# Changing side chains on a minibinder against a Cohnella DUF1292 protein

The target is a DUF1292 domain-containing protein from Cohnella, and the sequence here may be just one domain of it. The site spans several strands, their neighboring loops and an acidic helical surface.

Target sequence: MKVHIISAKMTHDEETGYVGQIQFEVEQHKQPYEVTIQSDNGRNNWSYALNFGSQSGSEEEIQAVDERLEEDDAFFEQFVIAANNSLKASD

Starting minibinder, 69 residues: MSKKVKNAEVALRNFKAQYEKYGDSELVKKARKRLEKKIEKMKKEDPENAEAFEKIMIIIYDYIREKEQ

The predicted pose of the binder on its target:
């Protein structure tokens, strides 16, 4: 499953901690996605939520991405890296 | 807090943001069903935190009821 990052943003807020939002495409999938990631400290213990980017799409495809995010730490980490890079770019 | 409970809380917050952006749309209706199924699965996998998952389900229901009023 090959991902193309479209955009990434990281924000920090005392109530929610570090929240990353990443728009991405998956090769051979019909539609783009958005994943939201959250960590209290911005370093570890990341949680996530996956949605379609702007339109309803294939429920089978989004479920496959969700399972990959849940099961594959290396797959998940690329989104953490993308969000962190957006933060470093503002530094 | 368990990682599954925290995932469910992140998903709830994200769902509210999607509802605020897109309203009562097909995208949001399907996102709600997907979220609810995932929380029920998490509750089965993490029964020690069932009460936390049930509270999140109630919040989803109350949020939707409030928005549809």
């Amino acid at each position: 499953m090959k991902v193309h990052i479209i955009s990434a943003k990281m924000t920090h807020d005392e109530e929610t901690g570090y929240v990353g939002q990443i728009q991405f495409e998956v090769e051979q999938h019909k539609q783009p996605y958005e994943v939201t990631i959250q960590s209290d400290n911005g370093r570890n213990n990341w949680s996530y939520a996956l949605n379609f980017g702007s339109q309803s799409g294939s429920e089978e495809e989004i479920q496959a991405v969700d399972e990959r995010l849940e099961e594959d730490d290396a797959f998940f980490e690329q989104f953490v890296i993308a969000a962190n890079n957006s933060l470093k770019a503002s530094d | 807090m368990s990682k599954k409970v925290k995932n469910a809380e992140v998903a709830l917050r994200n769902f509210k943001a999607q509802y605020e952006k897109y309203g009562d749309s097909e995208l949001v209706k399907k996102a709600r069903k997907r979220l609810e199924k995932k929380i029920e699965k998490m509750k089965k996998e993490d029964p020690e935190n069932a009460e936390a998952f049930e509270k999140i389900m109630i919040i989803i229901y109350d949020y939707i009821r409030e928005k549809e009023q």

The binder meets the site with its first two helices. Each candidate is made from, and compared with, the best design so far, called the reference. All structures and effects on binding are computed estimates, and none has been tested by experiment.

## K38L

K38L, in the binder's second helix, is predicted to weaken binding. The lysine hydrogen-bonds to target Y48 and forms a salt bridge with target D66. Leucine can do neither and finds no lasting partner, which probably explains the loss.

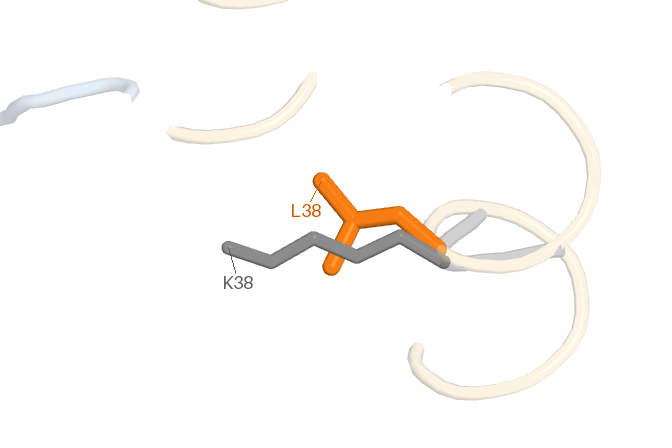
K38L with the old binder laid onto the new pose, the old side chain gray and the new one orange; target residues, blue in close-ups, are too distant to be drawn here. Dashes in these pictures mark polar contacts in a single prediction; the discussion ignores those that don't recur across predictions.

## K6R+E9L

K6R+E9L leaves predicted binding about the same, and the reference stays. In the first helix, R6 keeps the lysine's hydrogen bond to target Q38 but trades a salt bridge with target D40 for a hydrogen bond to the backbone of target N45. Binder position 9 makes no steady contact in either form.

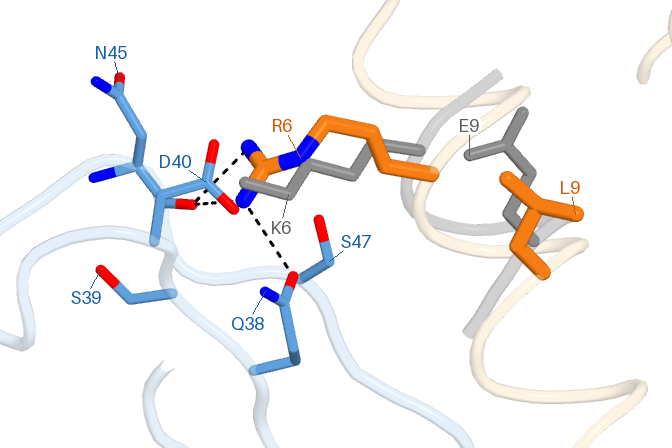
K6R+E9L with target Q38, S39, D40, N45 and S47.

## N7I+E45N

With N7I+E45N, the modelled interface deteriorates. Binder N7 hydrogen-bonds to target S47 and the backbone of Y48, whereas isoleucine only rests against S47. E45N removes a negative charge near target E70, but any relief seems to be outweighed by the missing bonds.

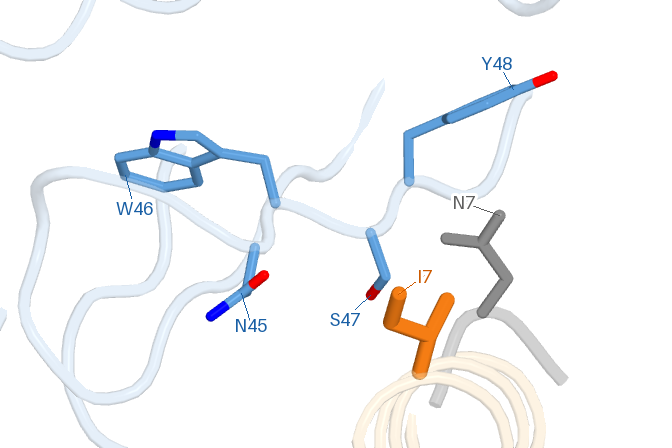
N7I beside target N45, W46, S47 and Y48.

## A11S+N14R+L27M

A11S+N14R+L27M makes little difference to predicted binding and is not kept. R14 retains the hydrogen bond to target T36 and adds a salt bridge with target E34. However, M27 touches only Q55 of the target's S54–S56 loop, which leucine spans, so the effects may cancel. Binder position 11 stays at the margin.

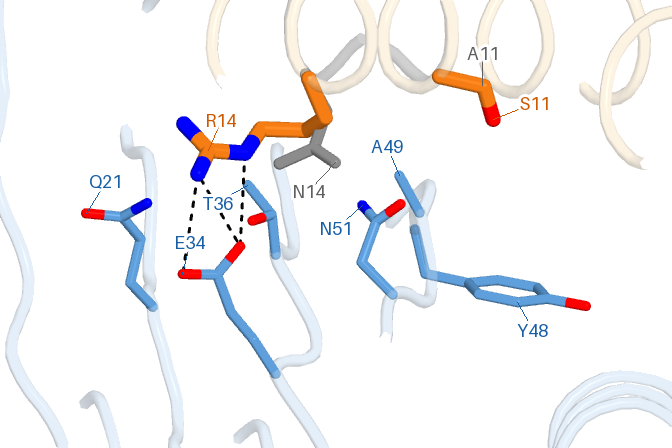
N14R and A11S with target Q21, E34, T36, Y48, A49 and N51.

## N7V

N7V gives a predicted loss. The model cannot place this binder confidently, so there are no new contacts to read. Valine's side chain cannot supply asparagine's hydrogen bonds to target S47 and Y48, a plausible cause that also fits the isoleucine result.

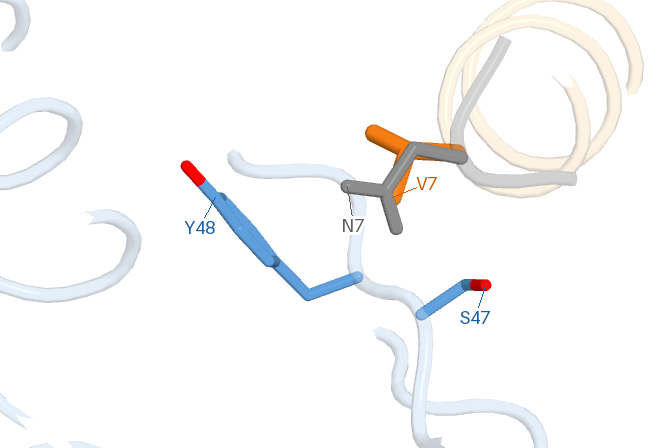
N7V with target S47 and Y48.

## K3R+A11P

K3R+A11P is predicted to strengthen binding and becomes the reference. Where K3 bonds to the backbone of target W46, R3 pairs its own backbone with those of target N45 and W46. P11, like alanine, only grazes target A49.

The pose shifts: binder S2 hydrogen-bonds to target E77, binder K4 meets target E70, and binder K6 moves its salt bridge from target D40 to E70. Proline can bend a helix and may help reseat this end of the binder, but neither change is tested alone.

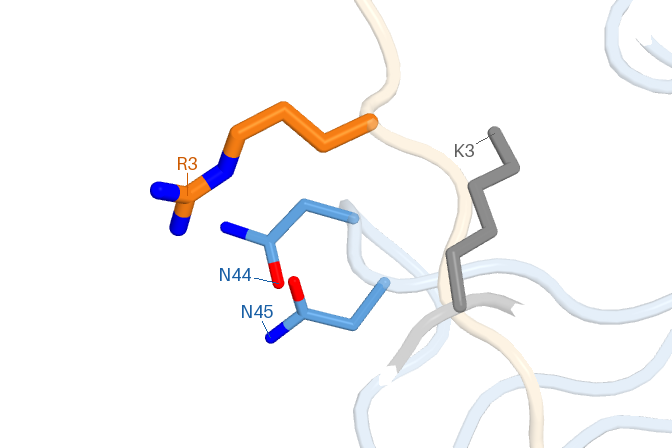
K3R near target N44 and N45, with the old binder laid onto the new pose.

## K6R+N7S+Q18R

K6R+N7S+Q18R is predicted to diminish binding. Binder position 6 gives up its salt bridge with target E70, and the shorter S7 loses asparagine's hydrogen bonds to target Q38 and S47. R18 adds a hydrogen bond to target N51, apparently too little to compensate.

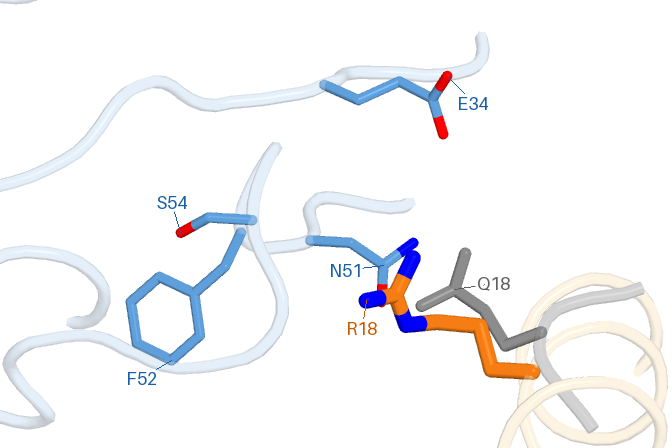
Q18R with target E34, N51, F52 and S54.

## V10L+M42Y

For V10L+M42Y, the result is a predicted loss. Local contacts do not explain it: L10 extends valine's reach to target T36, I37 and A49, and Y42 hydrogen-bonds to target E70 where methionine has no steady partner. The cost may lie in the accompanying shift of pose, which breaks the bonds from binder S2 to target E77 and from binder R3 to target N45.

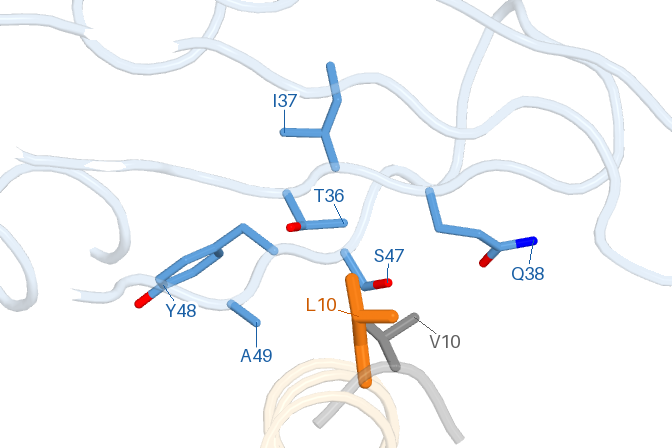
V10L among target T36, I37, Q38, S47, Y48 and A49.

## K6T+P11W

With K6T+P11W, the modelled interface deteriorates sharply. Threonine cannot keep the salt bridge to target E70, and tryptophan, for all its bulk, only brushes target A49. Binder S2 and V5 also lose contact with target E77 and N45, respectively, suggesting that the start of the first helix is less well seated.

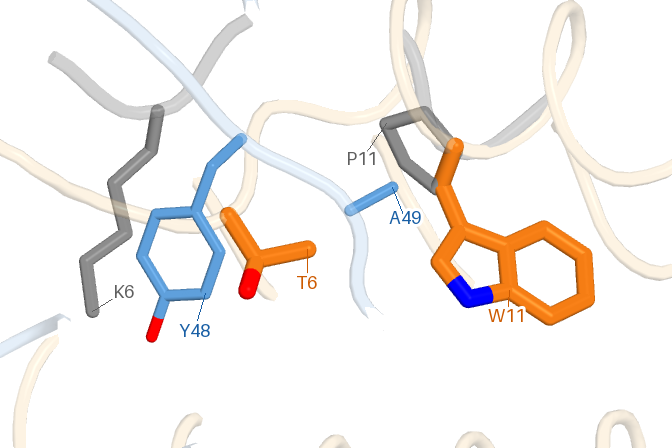
K6T+P11W with target Y48 and A49, the old binder superposed on the new pose.

## K6L+N14S

K6L+N14S is predicted to weaken binding. Leucine forfeits the salt bridge with target E70 and finds nothing in its place. The smaller S14 still hydrogen-bonds to target N51 but no longer lies against A49. Either loss could be responsible.

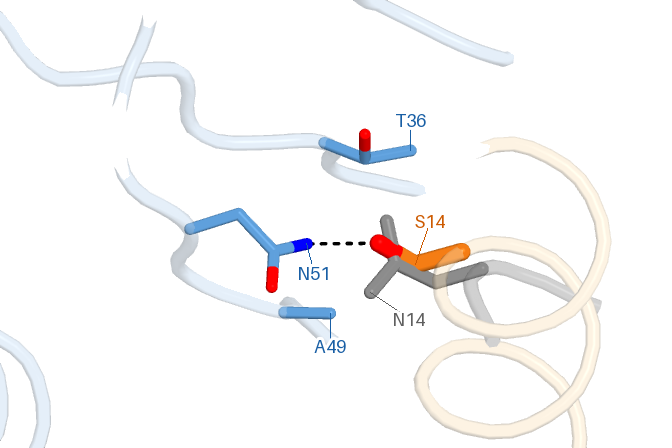
N14S beside target T36, A49 and N51.

## V5H+E26Q

V5H+E26Q brings a predicted loss. Binder V5 sits against target N45 and uses its backbone to bond with target W46 and S47. Histidine keeps none of this, and nearby binder S2 and R3 lose bonds too. Binder position 26 has no steady contact either way, making V5H the likelier cause.

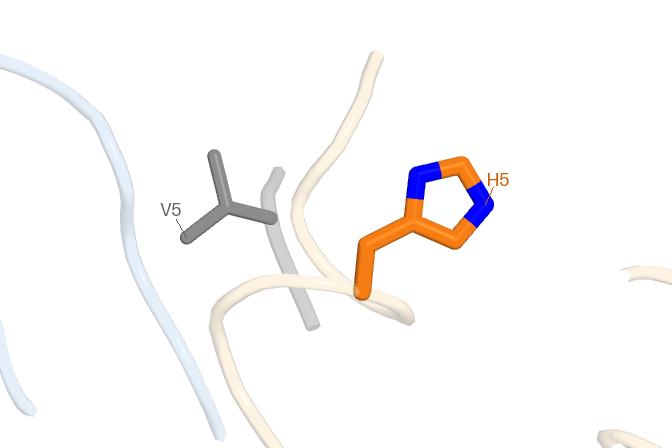
V5H with the old binder laid onto the new pose and no target residue near enough to draw.

## N7D+Q18H+R34L

N7D+Q18H+R34L is predicted to diminish binding greatly. D7 loses asparagine's bonds to target Q38 and S47, while L34 touches target F52 and I62 but cannot replace arginine's salt bridge to E59. H18 gains hydrogen bonds to target E34 and the F52 backbone. With the pose also shifting, the loss cannot be pinned on one change.

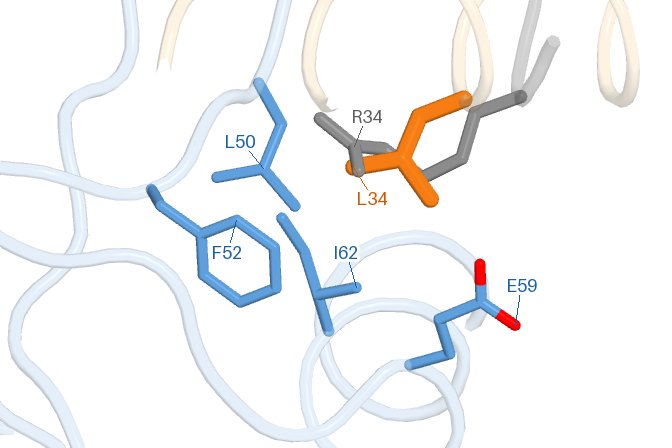
R34L with target L50, F52, E59 and I62.

## V10L+P11A+Q18R

With V10L+P11A+Q18R, the modelled interface improves, and this candidate becomes the reference. Where glutamine simply rests on target N51, R18 also forms a salt bridge with target E34 and hydrogen-bonds to the backbone of target F52 and G53. L10 again spreads across the target's T36–Q38 and S47–A49 strands, and binder position 11 returns to its original, peripheral alanine.

The pose shifts, and binder N7 regains its bond to the target Y48 backbone. The bonds from binder S2 to target E77 disappear, as in several losing candidates, so they do not appear essential.

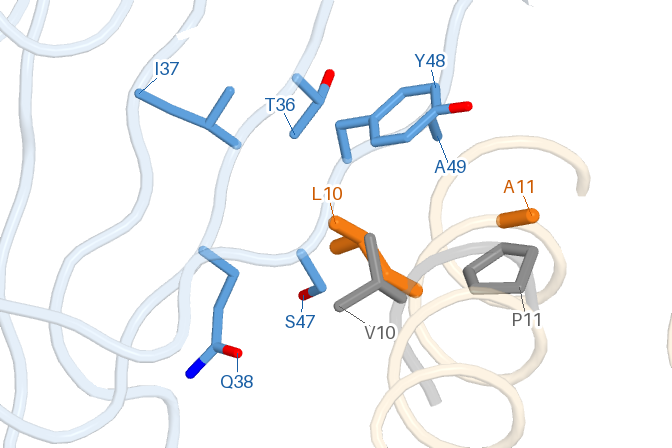
V10L and P11A with target T36, I37, Q38, S47, Y48 and A49.

## R18H

R18H produces a large predicted loss. Histidine stays against target N51 but loses the salt bridge to target E34 and the bonds to the F52 and G53 backbone. This isolated change suggests that arginine's length and positive charge matter, letting it engage an acid and nearby backbone oxygens together.

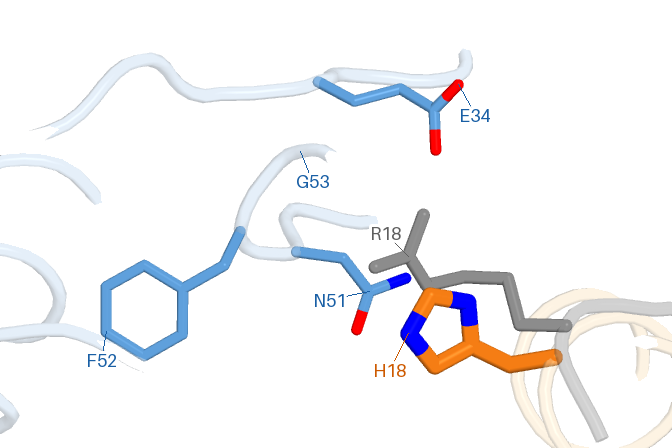
R18H with target E34, N51, F52 and G53.

## L10F

L10F is predicted to boost binding and is carried forward. Phenylalanine touches the same target residues as leucine, T36–Q38 and S47–A49, but its broad ring may cover the strands more closely. Elsewhere, binder K38 gains a salt bridge with target E70, and binder E45 no longer sits near that like charge.

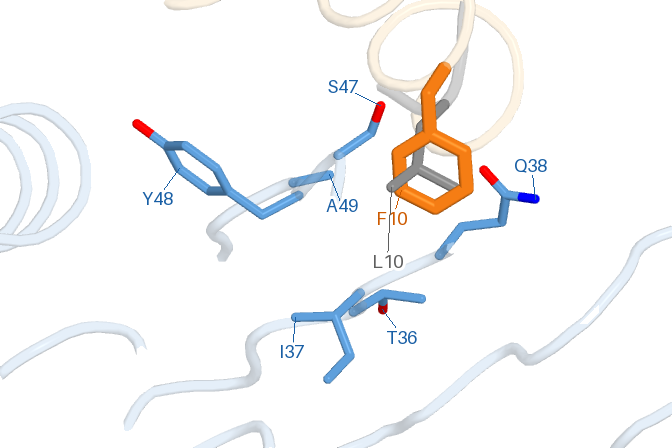
L10F against target T36, I37, Q38, S47, Y48 and A49.

## F10N+E26L

F10N+E26L leaves the modelled interface about as good as before, so the reference keeps F10. Asparagine gives up most of the ring's packing but hydrogen-bonds to target S47 and the backbone of T36 and S47, suggesting that polar bonds can substitute here. Binder position 26 loses only a glancing contact with target S56.

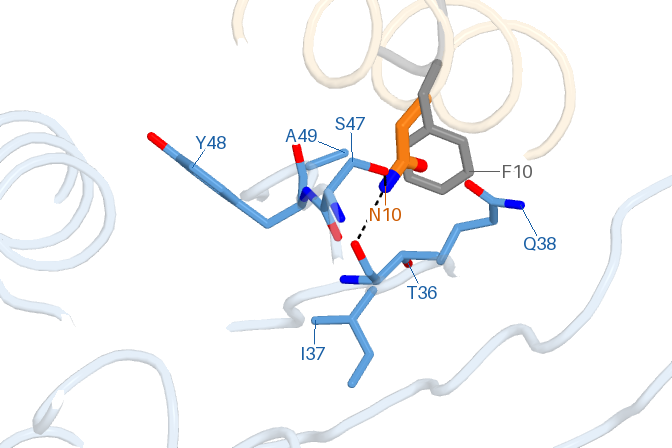
F10N with target T36, I37, Q38, S47, Y48 and A49.

## F10N+R34K

F10N+R34K is predicted to weaken binding severely. No reliable pose emerges, so the new contacts are unknown. In the reference, R34 lies along target F52, E59 and I62 and forms a salt bridge with E59. Since F10N is tolerated alongside E26L, suspicion falls on R34K or the combination: lysine keeps the charge but lacks arginine's reach and flat head group.

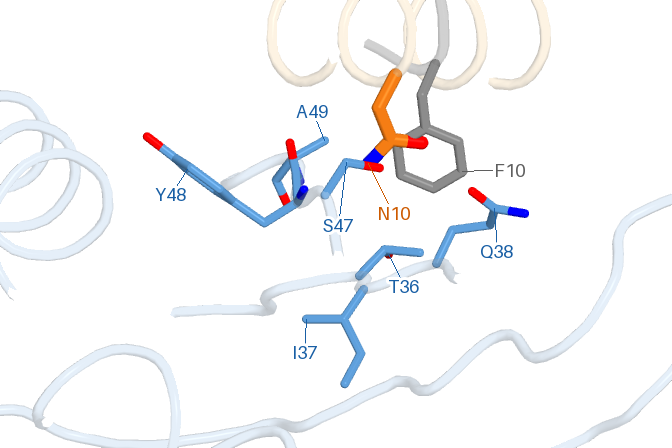
F10N among target T36, I37, Q38, S47, Y48 and A49.

## K6R+M42Y

K6R+M42Y yields a predicted gain and becomes the reference. Both old side chains make only fleeting contact. Now R6 leans on target N45, and Y42 lies against target E70 and hydrogen-bonds to it, while binder R3 takes over the salt bridge to E70 from binder K38. Each change has appeared in a losing candidate, so their value probably depends on the surrounding sequence and pose.

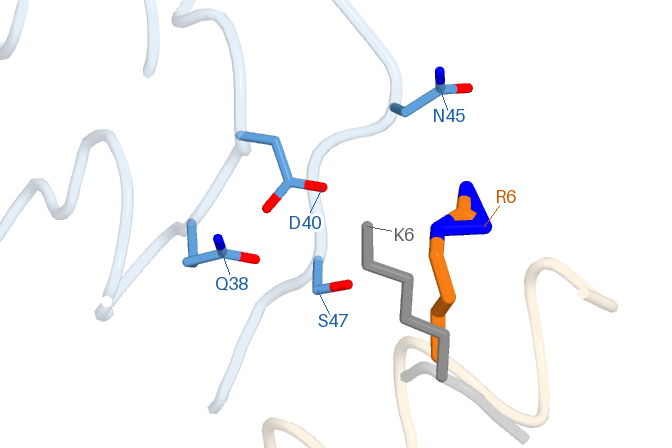
K6R with target Q38, D40, N45 and S47.

## K3R+K6R+V10F+Q18R+M42Y

The best design overall carries K3R+K6R+V10F+Q18R+M42Y. It shows a large predicted gain over the start, and its interface is modelled with confidence.

Final sequence: MSRKVRNAEFALRNFKARYEKYGDSELVKKARKRLEKKIEKYKKEDPENAEAFEKIMIIIYDYIREKEQ

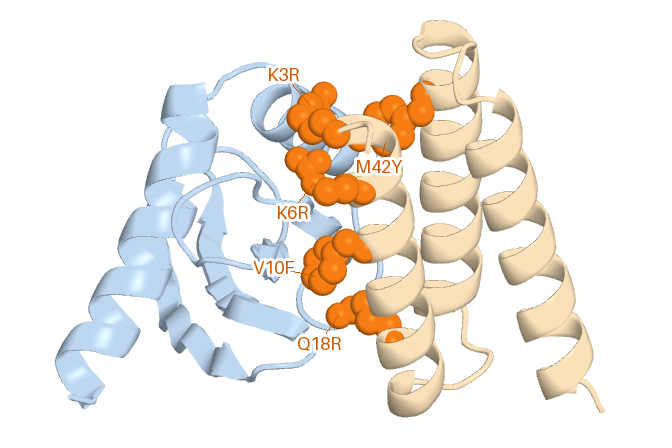
The whole final complex, with the target pale blue, the binder pale orange and the side chains that differ from the start as orange spheres.

## What this target wants from a binder

Along the binder's first helix, the predictions favor side chains that engage the target's strands and backbone. These are asparagine at position 7 to bond with the target Y48 backbone, phenylalanine at 10 to cover the strands, and arginine at 18 to link target E34 with the backbone near F52. Single changes support each choice, although asparagine at 10 holds level in one combination. Binder N14 adds hydrogen bonds to target T36 and N51.

Facing the target's acidic helical surface, the predictions favor positive charges and hydrogen-bond donors: binder R34 for target E59, binder K38 for target D66 and nearby Y48, and binder Y42 and R3 for target E70. Of these, only K38 is tested alone. Binder L27 supplies nonpolar contact around target F52, S54 and Q55.

The predictions argue against aliphatic side chains at binder position 7, histidine in place of R18, leucine at 38 and, less certainly, any replacement of R34 tried here, even lysine. They also caution against judging a change by its local contacts, since a gain in one place can come with a shift of pose that costs contacts elsewhere.